Nanobody substitutions against a Meiothermus cupredoxin domain-containing protein

An isoleucine on a surface loop marked the site on this target, a cupredoxin domain-containing protein from Meiothermus, offering a hydrophobic foothold near a largely polar strand.

Target sequence: MRITGLMPLLLWLVSCGEFTNPNPGACQVVRMVSTQTGFRLANSNSANVSVKAGGCVEFVNDDANSVHNAQSRPGAPSNLAFNTAILTRDQSQKVVFNIVGEVEYICGVGSHATTMNGRITVQP

Starting nanobody: QVQLVESGGGLVQAGGSLRLSCAASGRTSGITLYAWFRQAPGKEREFVAAVTRRDIIEYADSVKGRFTISRDNAKNTVFLQMNSLKPEDTAVYYCAADRRIAGRGSSTPERYWGQGTQVTVSS

Here is the predicted structure of the unmutated complex.
Amino acid sequence: MRITGLMPLLLWLVSCGEFTNPNPGACQVVRMVSTQTGFRLANSNSANVSVKAGGCVEFVNDDANSVHNAQSRPGAPSNLAFNTAILTRDQSQKVVFNIVGEVEYICGVGSHATTMNGRITVQP
Amino acid sequence: QVQLVESGGGLVQAGGSLRLSCAASGRTSGITLYAWFRQAPGKEREFVAAVTRRDIIEYADSVKGRFTISRDNAKNTVFLQMNSLKPEDTAVYYCAADRRIAGRGSSTPERYWGQGTQVTVSS
């Protein structure tokens, strides 16, 4: 959600890192919803996630009917490459992204990459 | 700690069959998933098949209909039956097991790898 021009809510954005992220101190959460639906951020209908360098993404398997992982698409730059364990329902894994850049990610289980893909943007 | 030992690799002609075994030992309670991966020379390790404690099974597209993963829980052993083998199946095959870490919540599994077993399929 983009908030423009109406900023009394930002009073508690003040200074202390207490606000600018609705869940400060936690990773961005990406759910593995199903093979058909794919990856979804917990707070949006997108598979595209942004984090600042040094931030993290937590991948959570919400699919009771399958197992999934999250990995950089083969051929990704080595300094952005990652590969989680294969997660069963309710398992999760955090991945820290320290290097600014952009990497496509997929589920590498079965044929899931066709429907389970997204983009991670690591910002300065 | 979990130890995994693969066996059953070897040389086989295209169209043939092999059966791989992976015996798990050590702290095998809490294993939630067994998997097979493979790695051909110069390539990244790739997923082949997985089976969960609840018998959810997944296969890579390249092996569906030819390979069958199964397990024997009494012996802590997972198998990969490989039929209709092709030269492109040539690789080192690795067994993996994921174990739930007690007391840290249920989030991240701990992964263990075997040493690998070579499968070579000649044309």

All structures and effects on binding were computed rather than measured, with each verdict resting on how a predicted interface was rated.

At the start, binder Leu33, Phe37 and Phe47 gathered around that isoleucine, target Ile86. Binder Ile56 and Glu58, in CDR2, met the target loop around Ser66, while CDR3 paired its backbone with target Ser92 and reached target Ala85.

Trial 1. The CDR3 substitution p.Arg111Met was predicted to be beneficial and gave the current lead. Methionine lay against target Ala85 as arginine had, and an uncharged chain probably suited that methyl group better. The gain came although binder Thr32 lost its hydrogen bond to target Gln91, binder Glu58 its contact with target Val67, and binder Thr108 its backbone pairing with target Ser92.

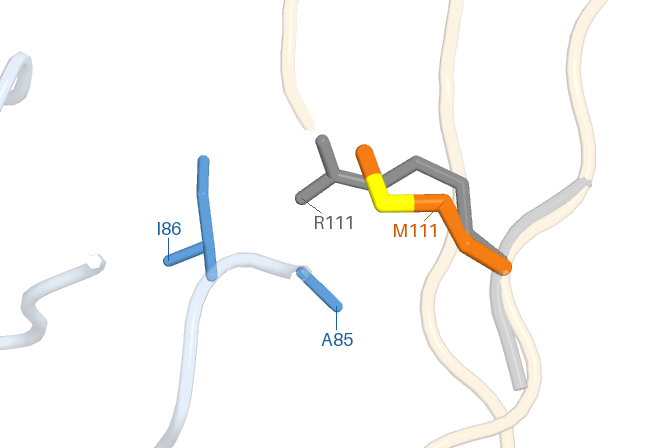
The p.Arg111Met site near target Ala85 and Ile86, with the old side chain gray, the new one orange and target residues blue. Only one of the repeated predictions is pictured each time, with dashes for its possible hydrogen bonds; the text follows the consensus of the predictions, so the two can differ.

Trial 2. Adding p.Asp98Val in CDR3 made a better predicted binder, which became the current lead. Aspartate had only grazed target Ile86, whereas valine settled against target Ala85, and binder Pro109 gained contact with target Gln93. Removing another charge beside this nonpolar patch was the likely benefit.

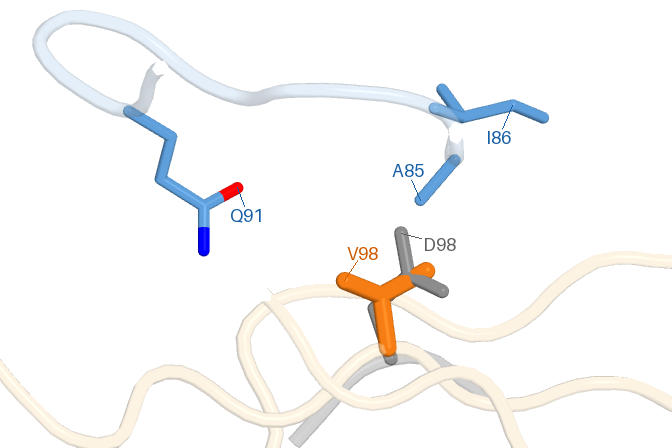
The p.Asp98Val site with target Ala85, Ile86 and Gln91.

Trial 3. In CDR2, p.Glu58Tyr was strongly disfavored by the calculation and was dropped. In the current lead, glutamate hydrogen-bonded to target Ser66 and His112 and rested against target Val109. With tyrosine, the binder could not be placed reliably, suggesting that a bulky ring could not stand in for the carboxylate.

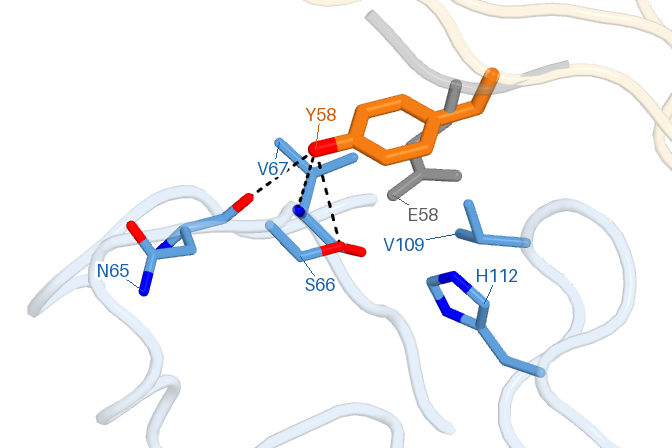
A view of p.Glu58Tyr with target Ser66, Val67, Val109 and His112.

Trial 4. At the same position, p.Glu58Leu scored far below the current lead and was set aside. No dependable binding arrangement emerged. Leucine might in principle suit target Val109, but its side chain cannot hydrogen-bond to target Ser66 or His112, so hydrophobic contact alone seemed insufficient.

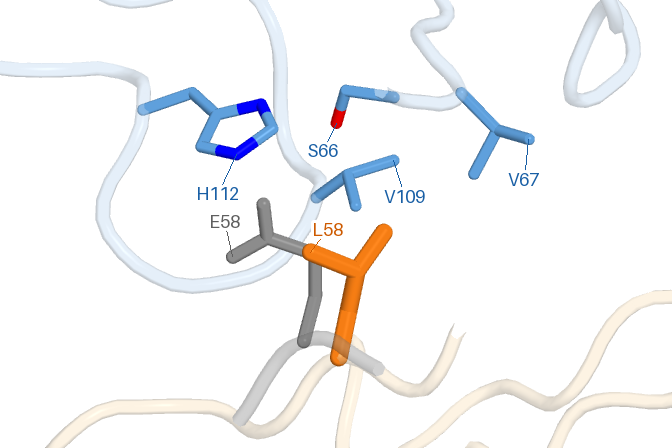
A view of p.Glu58Leu with target Ser66, Val67, Val109 and His112.

Trial 5. The CDR3 substitution p.Met111Ile was predicted to be harmful, so methionine stayed. The contact with target Ala85 disappeared, and isoleucine found no lasting alternative. Being shorter and branched near the backbone, it may have lacked the reach.

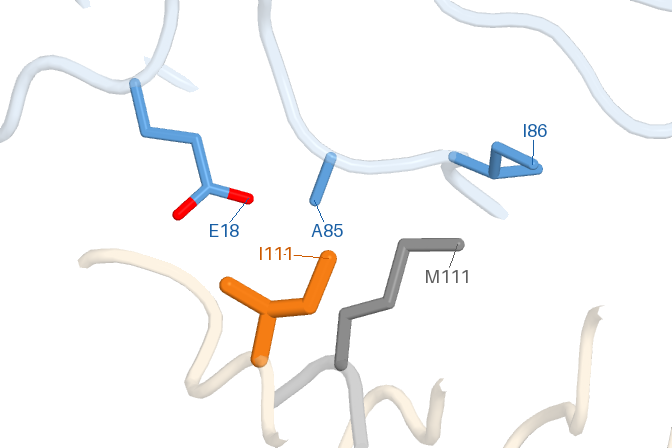
The p.Met111Ile site with target Glu18, Ala85 and Ile86.

Trial 6. With p.Ile56Asp in CDR2, the design was a much poorer predicted binder and was not kept. Isoleucine had leaned on target Asn65 and Ser66, while aspartate held no consistent contact. Although polar, those residues apparently served as a packing surface, offering a carboxylate little in return for shedding water.

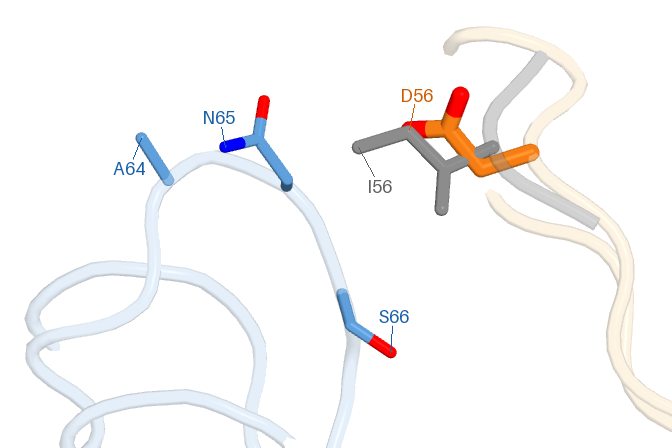
A close-up of p.Ile56Asp with target Ala64, Asn65 and Ser66.

Trial 7. In CDR3, p.Val98Met scored below the current lead, and valine remained. Methionine gave up the contact with target Ala85 and merely brushed target Ile86, much as aspartate had. Compact shape therefore seemed to matter alongside nonpolar character.

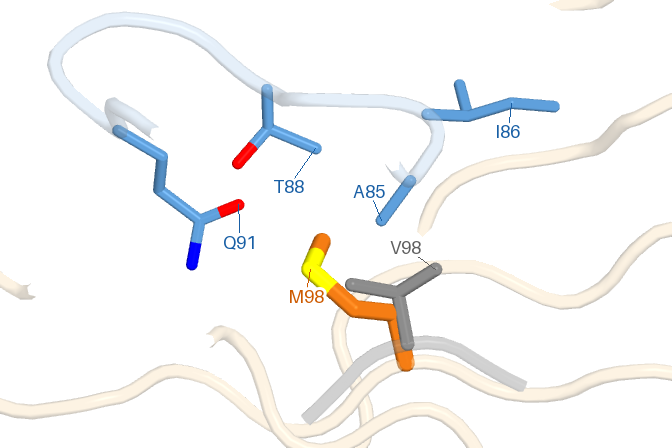
The p.Val98Met site with target Ala85, Ile86, Thr88 and Gln91.

Trial 8. The CDR2 charge reversal p.Glu58Lys was predicted to be highly deleterious and was discarded. The modelled complex had no trustworthy arrangement. Lysine cannot accept hydrogen bonds from target Ser66 or His112 as glutamate can; together with tyrosine and leucine, it pointed to a need for the carboxylate.

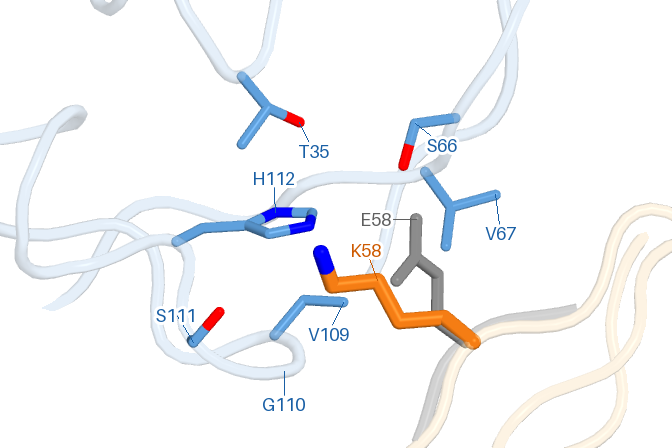
A view of p.Glu58Lys, overlaid on the earlier pose, with target Ser66, Val67, Val109 and His112.

Trial 9. The CDR3 substitution p.Pro109Val was favored by the calculation and joined the current lead. Proline had contacted target Leu87 and Gln93; valine kept the leucine and met target Gln91 instead. Binder Thr32 regained its hydrogen bond to target Gln91, and binder Ser106 and Thr108 formed backbone hydrogen bonds with target Lys94 and Ser92, respectively. Replacing a rigid ring with a strand-favoring residue plausibly helped CDR3 align with the target strand.

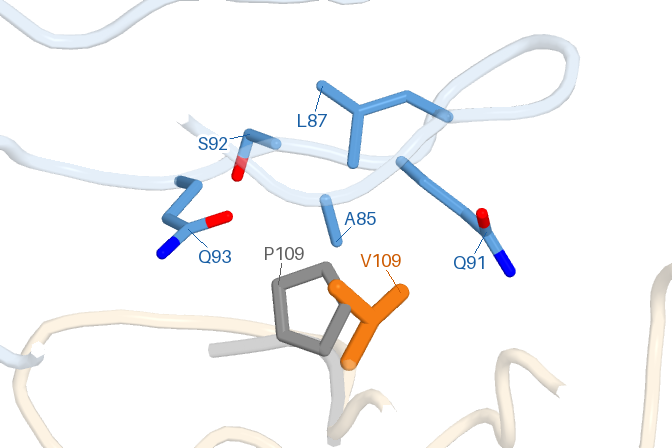
The p.Pro109Val site with target Leu87, Gln91, Ser92 and Gln93.

Trial 10. Next along CDR3, p.Glu110Ala was predicted to be neutral and was not adopted. Neither side chain engaged the target consistently, which probably explained why the charge was dispensable.

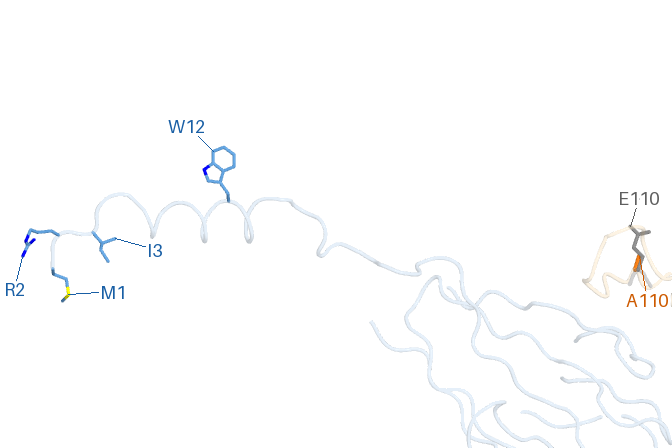
A close-up of p.Glu110Ala with target Met1, Arg2, Ile3 and Trp12.

Trial 11. Introducing p.Met111Phe in CDR3 gave a far poorer predicted binder, and methionine was retained. Phenylalanine still touched target Ala85, but the binder shifted, bringing its Leu33 against target Thr88. The rigid ring may have fitted only by displacing the wider interface.

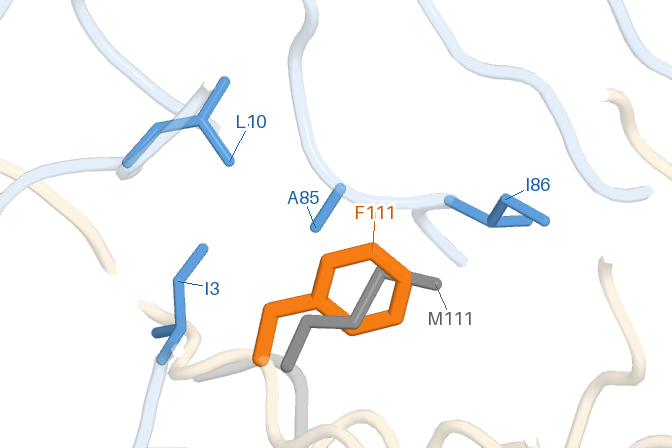
The p.Met111Phe site with target Ile3, Leu10, Ala85 and Ile86.

Trial 12. In CDR3, p.Val109Lys was predicted to be very harmful and was rejected. Valine's contacts with target Leu87 and Gln91 gave way to a glancing touch on target Gln93. The binder moved, losing the hydrogen bonds from its Thr32 to target Gln91 and from its Thr108 to target Ser92. A long, charged chain probably could not occupy valine's niche.

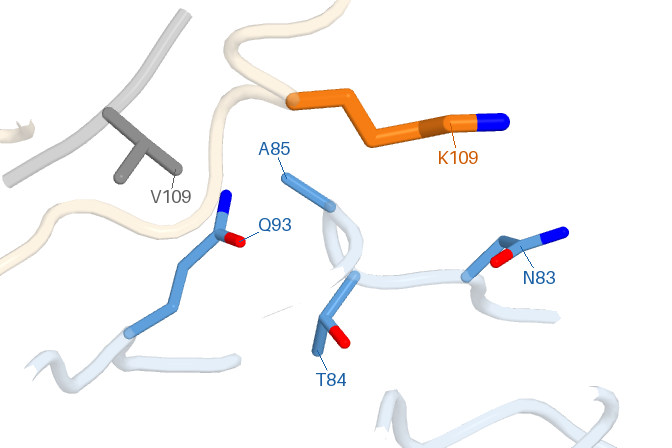
A view of p.Val109Lys with target Asn83, Thr84, Ala85 and Gln93.

Trial 13. The CDR2 substitution p.Tyr59Thr scored about level with the current lead, which stood. Tyrosine had skimmed target Gly110 and Ser111, threonine skimmed only the glycine, and binder Glu58 gained packing against target His112. The aromatic ring appeared to contribute little.

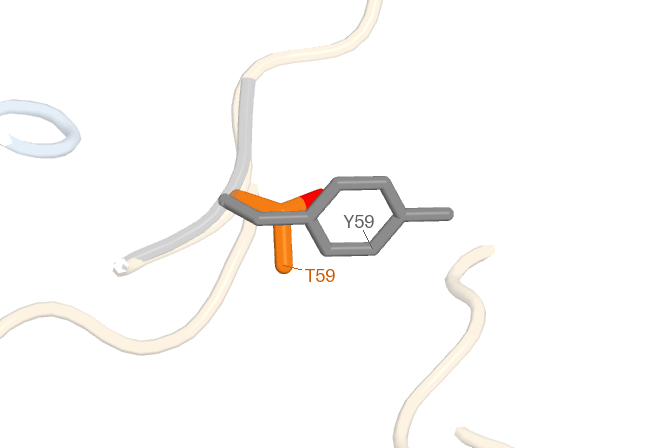
The p.Tyr59Thr site, with no target residue near enough to be drawn.

Trial 14. At the end of CDR3, p.Tyr112Arg was predicted to be harmless, but brought no gain and was left out. Neither residue had a stable partner on the target, consistent with a position outside the interface.

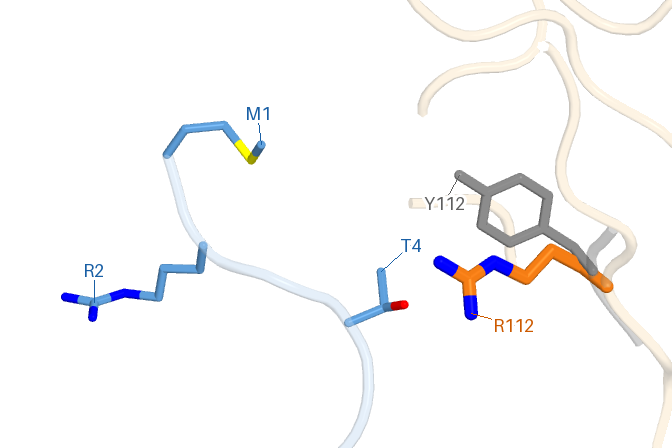
A close-up of p.Tyr112Arg with target Met1, Arg2 and Thr4.

Trial 15. In CDR3, p.Thr108Glu was neither favored nor disfavored by the calculation, and threonine stayed. Its hydrogen bonds to the backbone of target Ser92 dwindled to a faint contact with glutamate. Binder Ser106 also let go of target Lys94, and binder Val109 of target Leu87. Binder Ser107 apparently compensated by hydrogen-bonding to target Ser92 and resting on target Gln91.

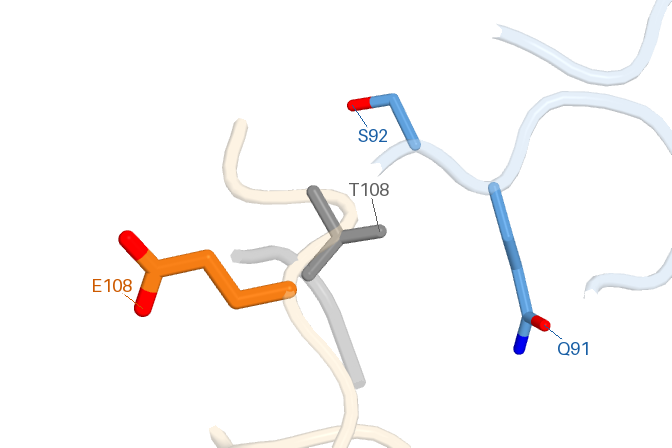
The p.Thr108Glu site with target Gln91 and Ser92.

Trial 16. The CDR3 substitution p.Ser106Arg was predicted to be neutral and was not carried forward. Serine's backbone bond to target Lys94 was replaced by arginine lying against target Val60. Binder Thr108 lost its backbone pairing with target Ser92, while binder Ser107 paired with target Asp90 and Ser92, seemingly an even trade.

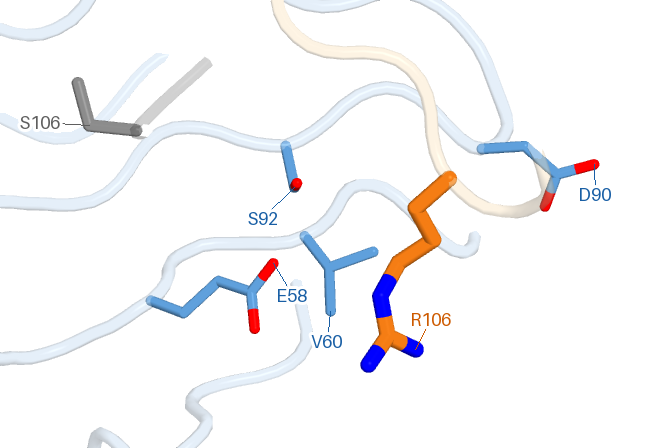
A view of p.Ser106Arg with target Glu58, Val60, Asp90 and Ser92.

The best design overall combined p.Asp98Val, p.Pro109Val and p.Met111 in place of the original arginine (p.Arg111Met). It was a far better predicted binder than the starting nanobody, with a confidently modelled interface.

Final sequence: QVQLVESGGGLVQAGGSLRLSCAASGRTSGITLYAWFRQAPGKEREFVAAVTRRDIIEYADSVKGRFTISRDNAKNTVFLQMNSLKPEDTAVYYCAAVRRIAGRGSSTVEMYWGQGTQVTVSS

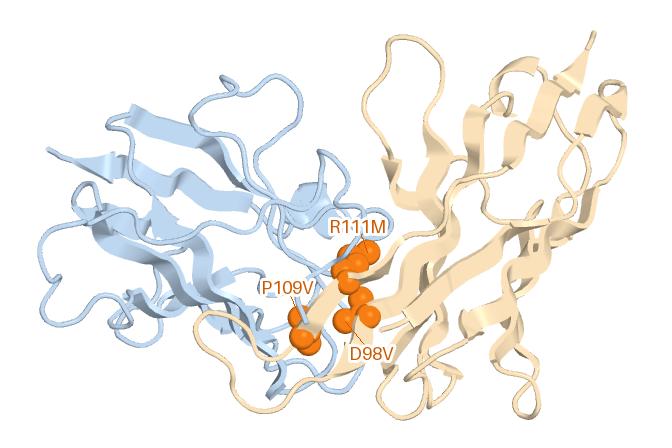
The whole final complex, with the target pale blue, the binder pale orange and the side chains changed from the start as orange spheres.

The predictions favored nonpolar cover for target Ala85, Ile86 and Leu87. Binder Leu33, Phe37 and Phe47 surrounded the isoleucine, though they were never varied. On either side, shape counted: compact valine was preferred at binder positions 98 and 109, and flexible, unbranched methionine at 111. Charged residues fared worse at each of these positions, as did methionine at 98, proline at 109, and isoleucine or phenylalanine at 111.

In CDR2, the calculations strongly favored keeping binder Glu58 for target Ser66 and His112, and hydrophobic binder Ile56, rather than aspartate, against target Asn65. They also appeared to favor CDR3 backbone pairing around target Ser92, while tolerating changes in which of binder residues 106 to 108 supplied it. Binder positions 59, 110 and 112 each accepted the single substitution tried, without predicted gain.